Substitutions in a minibinder against a Planctomycetaceae SCP domain-containing protein

The starting design is a 73-residue minibinder, one strand and three helices, that lays its strand alongside the N-terminal segment of an SCP domain-containing protein from Planctomycetaceae. Every structure and effect described here is computed rather than measured.

Target: MTRMKLRGMVLSLFGCAVLFMGAESGTESKPLTEYKLIQQMYASATNHRARSGMFAQQLDEDLCRQAQAWANNMANRNMMYHGGGEQVVGRGYGSPEACVQGWINSPGHRMWVLGGNGRCGFGVQRSWSGQWYYAGVFR

Starting design: DAVPFDIDYDADDPVDRRIVRRIERLQRRYGNPPRGDAHAQRIYIDLVAALLLRRSGERDLAARILAAVDAAD

Here is the predicted structure of the unmutated complex.
Amino acid sequence: MTRMKLRGMVLSLFGCAVLFMGAESGTESKPLTEYKLIQQMYASATNHRARSGMFAQQLDEDLCRQAQAWANNMANRNMMYHGGGEQVVGRGYGSPEACVQGWINSPGHRMWVLGGNGRCGFGVQRSWSGQWYYAGVFR
Amino acid sequence: DAVPFDIDYDADDPVDRRIVRRIERLQRRYGNPPRGDAHAQRIYIDLVAALLLRRSGERDLAARILAAVDAAD
Repeated sequence: MTRMKLRGMVLSLFGCAVLFMGAESGTESKPLTEYKLIQQMYASATNHRARSGMFAQQLDEDLCRQAQAWANNMANRNMMYHGGGEQVVGRGYGSPEACVQGWINSPGHRMWVLGGNGRCGFGVQRSWSGQWYYAGVFR
Repeated sequence: DAVPFDIDYDADDPVDRRIVRRIERLQRRYGNPPRGDAHAQRIYIDLVAALLLRRSGERDLAARILAAVDAAD
């Protein structure tokens, strides 16, 4: 395996770089599990689980990296799409809490948010158009 | 505004190499970031996203994006 780096630039339509989780903070070494928006998604999901008698999942850094990469991809394309099983996605909710509630209200999404998997990860990103994209990954 | 990225890739992986060569070709032809062609700008964004997803272990998702790029290109 020969590890190389690709460097380049992407356009930001209105300079709203804070919308990349940690990207505008740029040089942050802070884990994704410590970011406010991700913590808000986790807290909301955990609260819904508790009300349903479900154990708290472990918020996992690797799953957050996967979810955040997916949220970034959707935001970069300004398009919602699903990649496979054990994943939920959302678009257009005004808050992490609203998105998690929307997932709970949808049977296909609810099966993951309230499922038996022990670990979870979340990602949140705002697109160039101001649209919010959310992702959850469960394992 | 323009935002920098710095993405690791495996130079021995033919899929990674193809993505990188296509990104670099767009950069040479249209600038960094690419400008002046909406189609090229969209292809470029998708290629960068696919490479990021591969680094996150999301190979199936990246493959879906690459297939859409190939269909549009």

The strands pair antiparallel, with binder V3, F5, I7 and Y9 hydrogen-bonding through their backbones to target V10, G8, L6 and M4. The binder's first helix covers target L6, its second meets target N76 and R77, and its third rests near target W70 and Y81. Each trial modifies the best design so far, the parent sequence.

Trial 1 is D10N+D12E+E24Q. Both binder aspartates, at the strand's end, hydrogen-bond to target T2, while binder E24 lies against target L6. The combination is predicted to destabilize the complex. No reliable pose emerges, though disturbed bonding to target T2 is a possible cause.

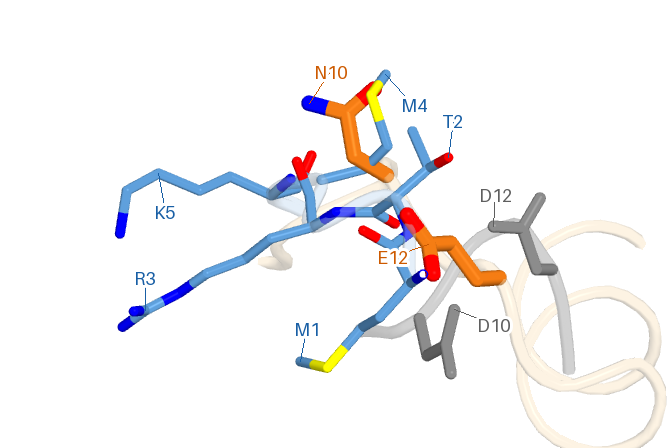
D12E and D10N beside target M1 to K5, with old side chains gray, new ones orange and target residues blue. The close-ups each come from a single predicted structure, whose polar contacts are dashed; the text goes by what most predictions agree on, which may be fewer bonds.

Trial 2, Y9I, replaces a strand tyrosine lying across target M4, K5 and L6. Predicted affinity turns out lower. The variant cannot be placed confidently, but isoleucine probably covers this stretch less well than a broad aromatic ring.

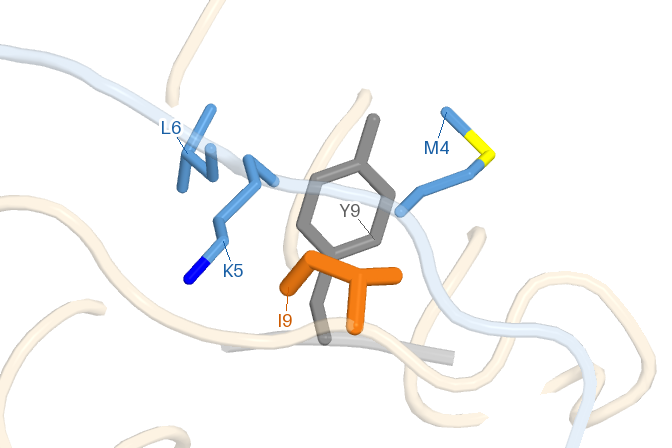
Y9I beside target M4, K5 and L6.

Trial 3 is A11S+E24D+R42K+A49V. Binder A11 pairs with target T2, and binder E24 touches target L6; on the second helix, R42 grazes target R77 and A49 has no steady partner. This variant is expected to bind less tightly than the parent sequence. Its placement is uncertain and the cause unresolved.

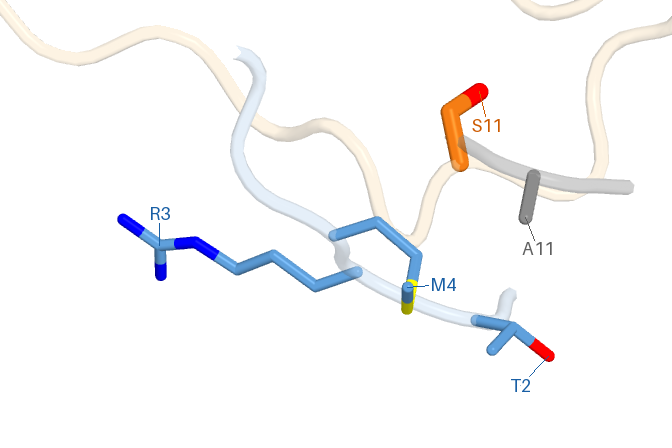
A11S beside target T2, R3 and M4.

Trial 4 is V3W+D6K+Y9W+Y44N. Binder V3 and Y9 pair with the target strand, D6 forms a salt bridge with target R7, and Y44 hydrogen-bonds to the backbone of target M9. Modelled stability is about unchanged, and the parent sequence stays. Without a dependable pose, this tolerance is unexplained, although position 9 does remain aromatic.

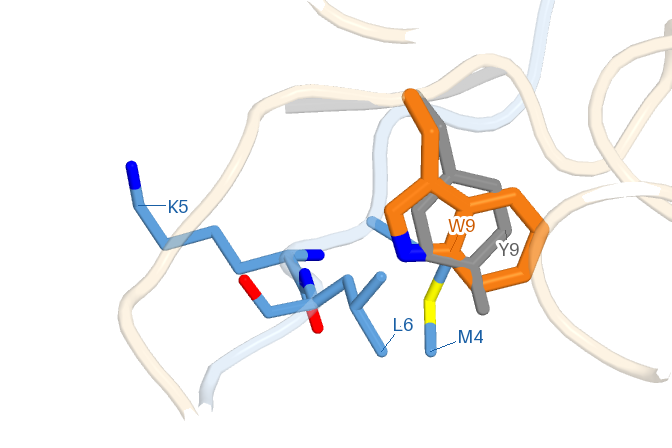
Y9W beside target M4, K5 and L6.

Trial 5 is P4Y+I23Y+Q27E+L61Y. Binder P4 touches target M9, I23 touches target L6, Q27 brushes target R7 and G8, and L61 sits against target W70, Y81 and G83. Computed affinity comes out lower. The added tyrosines may crowd these sites, but the geometry is too uncertain to tell.

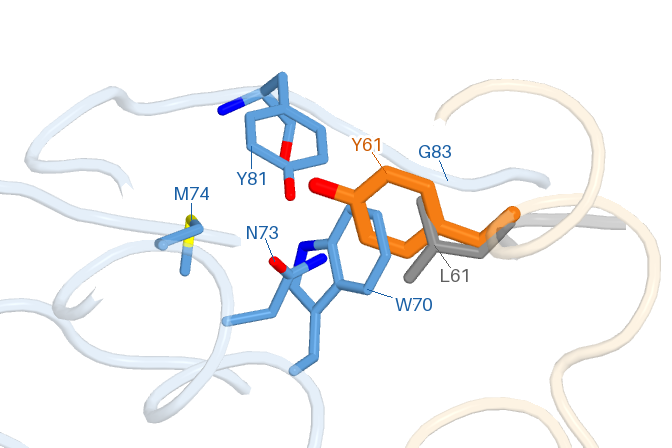
L61Y beside target W70, Y81 and G83.

Trial 6, D6E, lengthens the acidic strand residue that rests on target K5 and bridges to target R7. Taken alone, it is predicted to bind about as tightly as the parent sequence, which is retained. No clear pose results, but conserving the charge plausibly makes the exchange neutral.

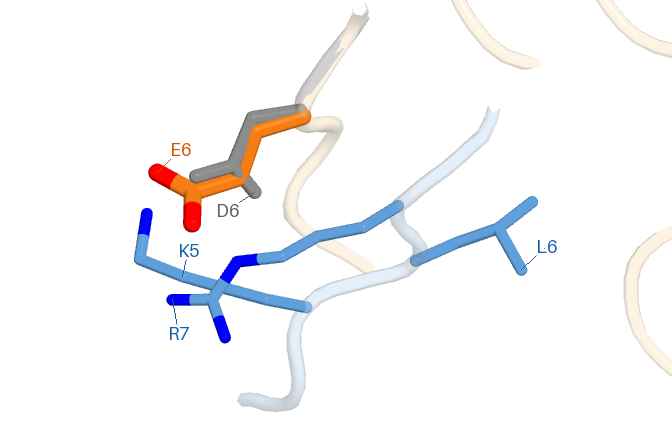
D6E beside target K5, L6 and R7.

Trial 7 is D6E+I23V+I45R+A68E. Binder D6 bridges to target R7, I23 touches target L6, I45 touches target N76, and A68, on the third helix, has no steady contact. The set is predicted to stabilize the complex and becomes the parent sequence. Binder E6 now bridges to both target K5 and R7, and V23 still touches target L6. Binder R45 hydrogen-bonds to the backbone of target N76, and E68 forms a salt bridge with target R77. Since D6E alone is neutral, the gain probably needs the helical substitutions, whose polar contacts could anchor the binder away from the strand.

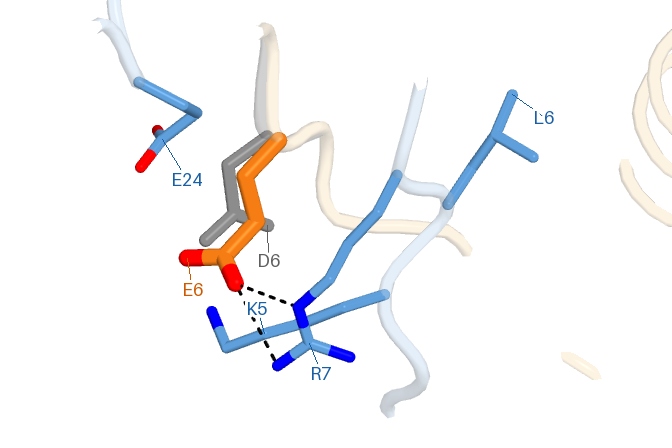
D6E beside target K5, L6, R7 and E24.

Trial 8 is F5L+Q27Y+L53I+E68D. Binder F5 spans target L6 through V10, Q27 hydrogen-bonds to the backbone of target R7, L53 touches target W70 and Y81, and E68 bridges to target R77. Predicted affinity is far lower. No trustworthy pose remains; losing the ring at position 5 or the reach at position 68 could contribute.

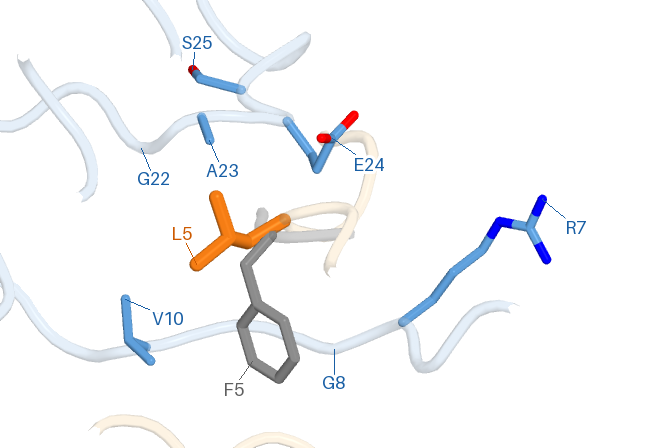
F5L beside target R7, G8 and V10.

Trial 9 is V3L+I7V+D10N+S56T. Binder V3 and I7 pair with target V10 and L6, D10 touches target M1 and bonds to target T2, and S56 grazes target W70. The variant is expected to bind less tightly than the parent sequence. Strand pairing survives, and new contacts include binder L3 with target S12, but binder N10 lacks the hydrogen bond to target T2. That loss may outweigh the added packing.

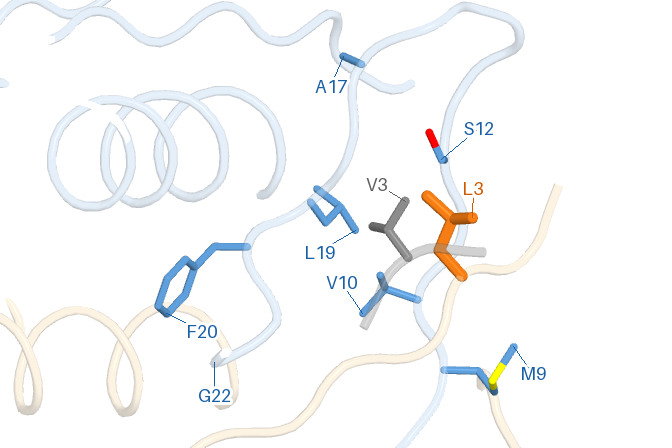
V3L beside target M9, V10 and S12.

Trial 10 is N32D+R42V+S56E. Binder loop residue N32 lies against target G8 and M9; on the second helix, R42 has no steady partner and S56 only brushes target W70. Together they greatly stabilize the modelled complex and are carried forward. The pose shifts: binder E56 forms a salt bridge with target R126, the backbone of V42 hydrogen-bonds to target N76, and D32 keeps the old loop contacts. Binder V3 also gains target W128, and R35 gains target L11. The new charge pair plausibly helps seat the second helix, though no substitution is tested alone.

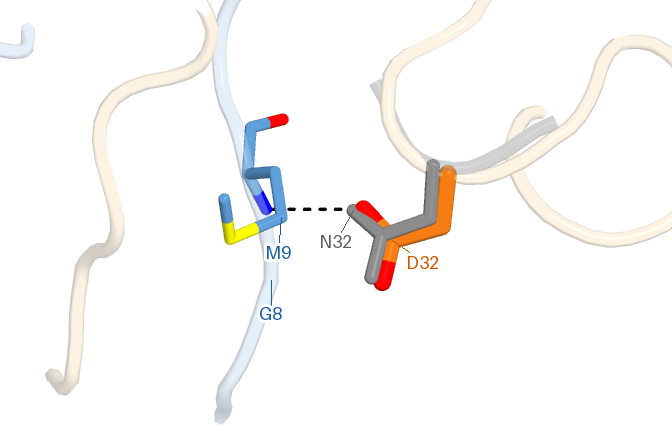
N32D beside target G8 and M9.

Trial 11 is D1T+A11L+P33F+R45T. Binder D1 and A11 secure the strand's ends at target S12 and T2, P33 rests on target M9 through L11, and R45 contacts target V10, N76 and W128. Computed affinity falls sharply. The pose is unresolved, but threonine seems too short to replace arginine's combined packing and hydrogen bonding.

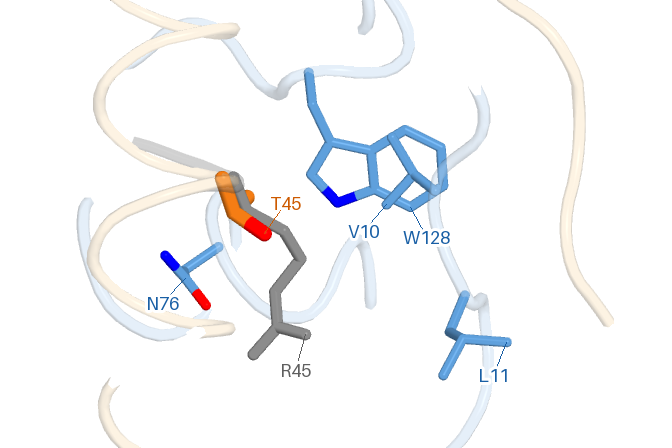
R45T beside target V10, L11, N76 and W128.

Trial 12 is P33E+L52D+L53F+E56V. Binder P33 covers target M9 through L11, the leucines lie among target R126, W128 and W132, and E56 bridges to target R126. This variant is predicted to bind far less tightly than the parent sequence. It has no convincing pose, perhaps because it puts acids against nonpolar surfaces while removing a salt bridge.

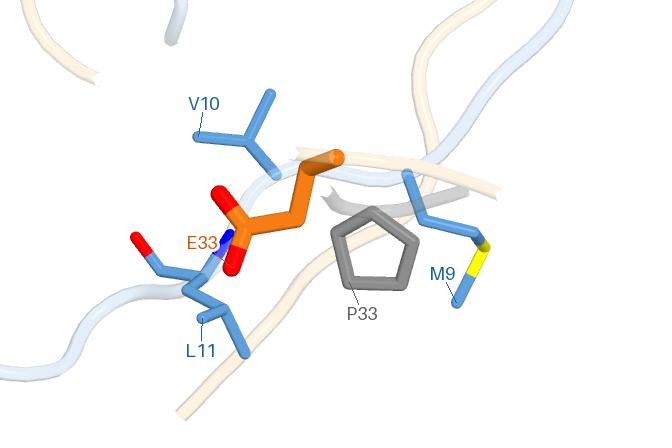
P33E beside target M9, V10 and L11.

Trial 13, Y44R+L52F+L53K, lies wholly on the second helix. Binder Y44 engages target M9 and V10, while L52 and L53 share target R126 and touch target W128 and W132, respectively. The predicted complex is strongly destabilized. The new contacts are uncertain, but lysine at position 53 could repel target R126.

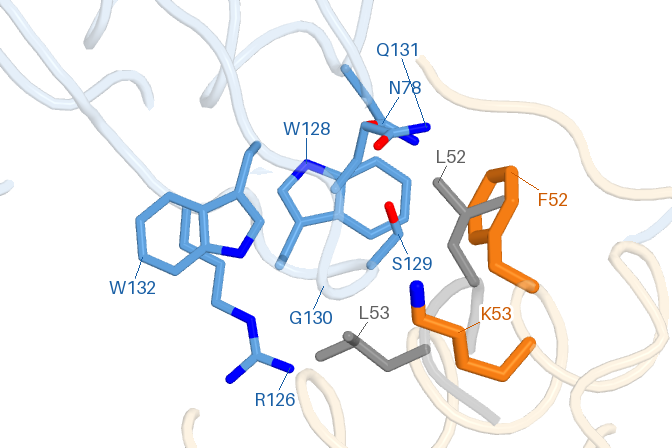
L52F and L53K beside target R126, W128 and W132.

Trial 14 is I7V+E56Q+E68D. Binder I7 pairs with target L6, E56 bridges to target R126, and E68 now hydrogen-bonds to target N72. Modelled affinity turns out far lower. Binder V7 stays paired, but the pose shifts, Q56 and D68 make only glancing contacts, and V3, R35 and V42 lose target W128, L11 and N76. This suggests that one or both glutamates hold the helices in place.

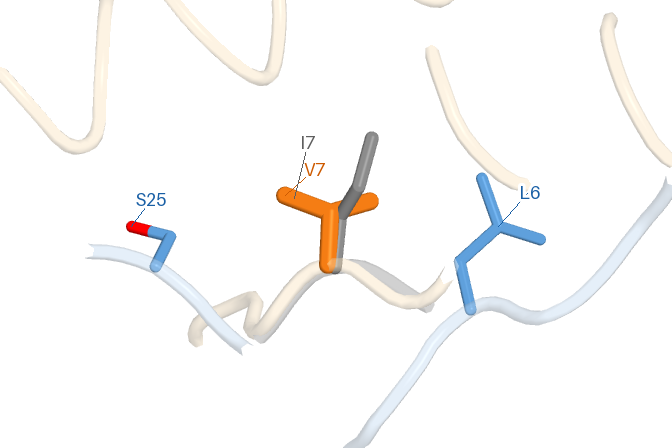
I7V beside target L6 and S25.

Trial 15 is L51F+R64H+I65M. Binder L51 touches target L6, I65 touches target Q125, and R64 lies on target L32 and hydrogen-bonds to target Y35, near the like charge of target R65. The variant is expected to bind less tightly than the parent sequence. Binder F51 and M65 keep their partners, while H64 bonds to target S25 instead, and binder E24 loses target L6. Contacts are also gained elsewhere, so they do not clearly explain the decline.

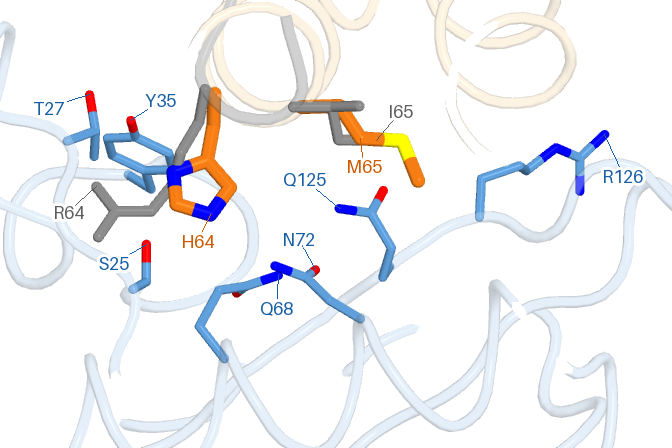
R64H and I65M beside target S25, Y35 and Q125.

Trial 16 is E6D+D32W+A49E+R64A. Binder E6 bridges to target R7, D32 fits against target G8 and M9, A49 skims target R126 through W128, and R64 holds target L32 and Y35. The set is predicted to destabilize the complex severely. No pose is well defined; crowding at positions 32 and 49 and lost packing at 64 are all candidates.

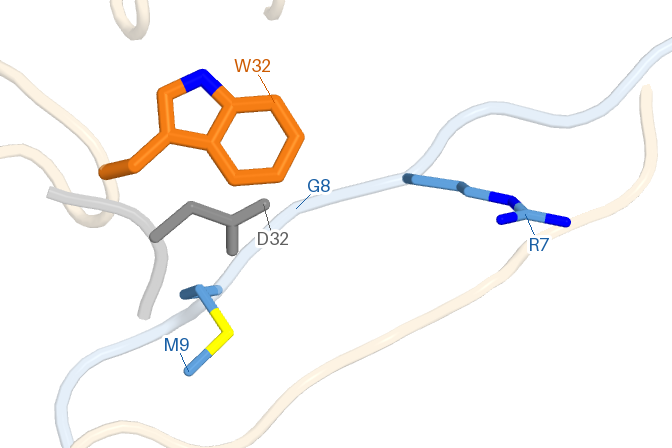
D32W beside target R7, G8 and M9.

Trial 17 is F5M+D12N+D32E+Y44W. Binder F5, D32 and Y44 converge around target M9, while D12 hydrogen-bonds to target T2. Predicted affinity is much lower. The binder cannot be positioned reliably, and since each exchange is fairly conservative, exact shape may matter along this strand.

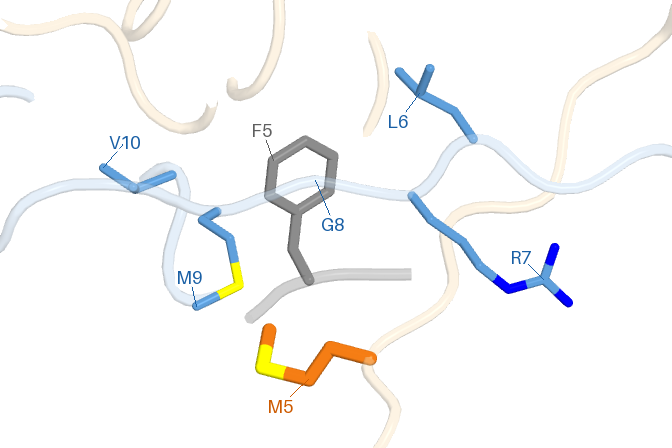
F5M beside target L6 through V10.

Trial 18, Q41E, changes a second-helix glutamine that only brushes target L11. Taken alone, it is predicted to bind more tightly than the parent sequence, which it replaces. Binder E41 makes no steady contact, and packing on target M1 passes from binder D10 to D12. These contacts do not explain the gain; a longer-range electrostatic effect is possible.

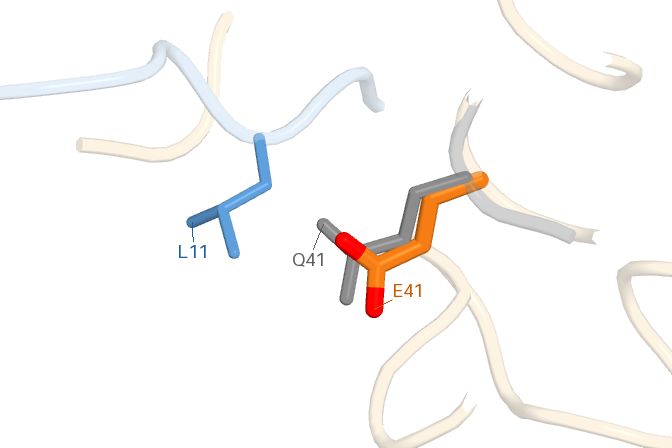
Q41E beside target L11.

Trial 19 is P34W+E56L+L61Y+R64W. Binder P34 grazes target M9, E56 bridges to target R126, and L61 and R64 rest on target Y35, with R64 now also bridging to target E24. The computed complex is greatly destabilized. No credible pose is found, possibly because these salt bridges are removed while bulky rings are added.

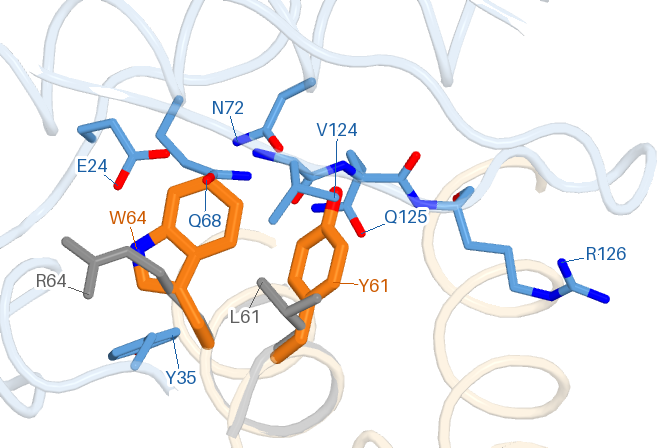
R64W and L61Y beside target E24, Y35 and Q125.

The best design overall comes from trial 18 and carries D6E+I23V+N32D+Q41E+R42V+I45R+S56E+A68E. Its interface is confidently modelled, and its predicted binding is far better than that of the starting design.

Final design: DAVPFEIDYDADDPVDRRIVRRVERLQRRYGDPPRGDAHAEVIYRDLVAALLLRREGERDLAARILAEVDAAD

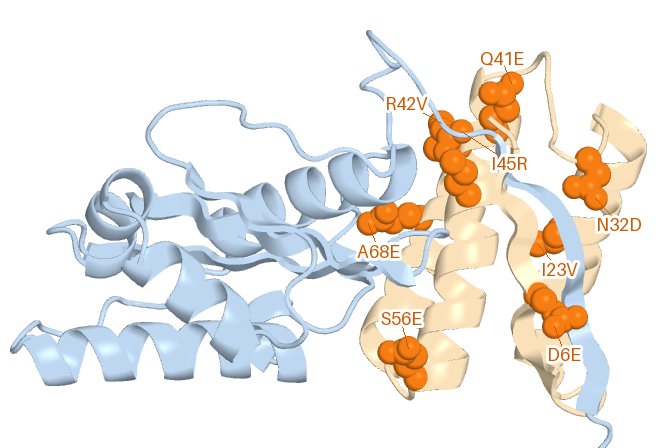
The final complex, with the target pale blue, the binder pale orange and side chains that differ from the start as orange spheres.

For this target, the predictions favor a binder strand paired through positions 3, 5, 7 and 9, with aromatic side chains at 5 and 9 and acids at 6 and 8 facing target K5 and R7. They favor keeping binder D12 at target T2, and D32, P33 and Y44 around target M9. On the second helix, they favor arginine at 45 reaching target N76, leucines at 52 and 53 against target W128 and W132, and glutamate at 56 opposite target R126. Glutamate also helps at the peripheral position 41, and binder R64 ties the third helix to target E24 and Y35.

Most of these preferences are inferred from combined substitutions, with only Y9I, D6E and Q41E tested alone. With that caution, the predictions argue against replacing the strand's aromatics with aliphatic residues, adding bulk at binder positions 32 to 34, putting charge at 33, 52 or 53, and removing it from 45, 56 or 64.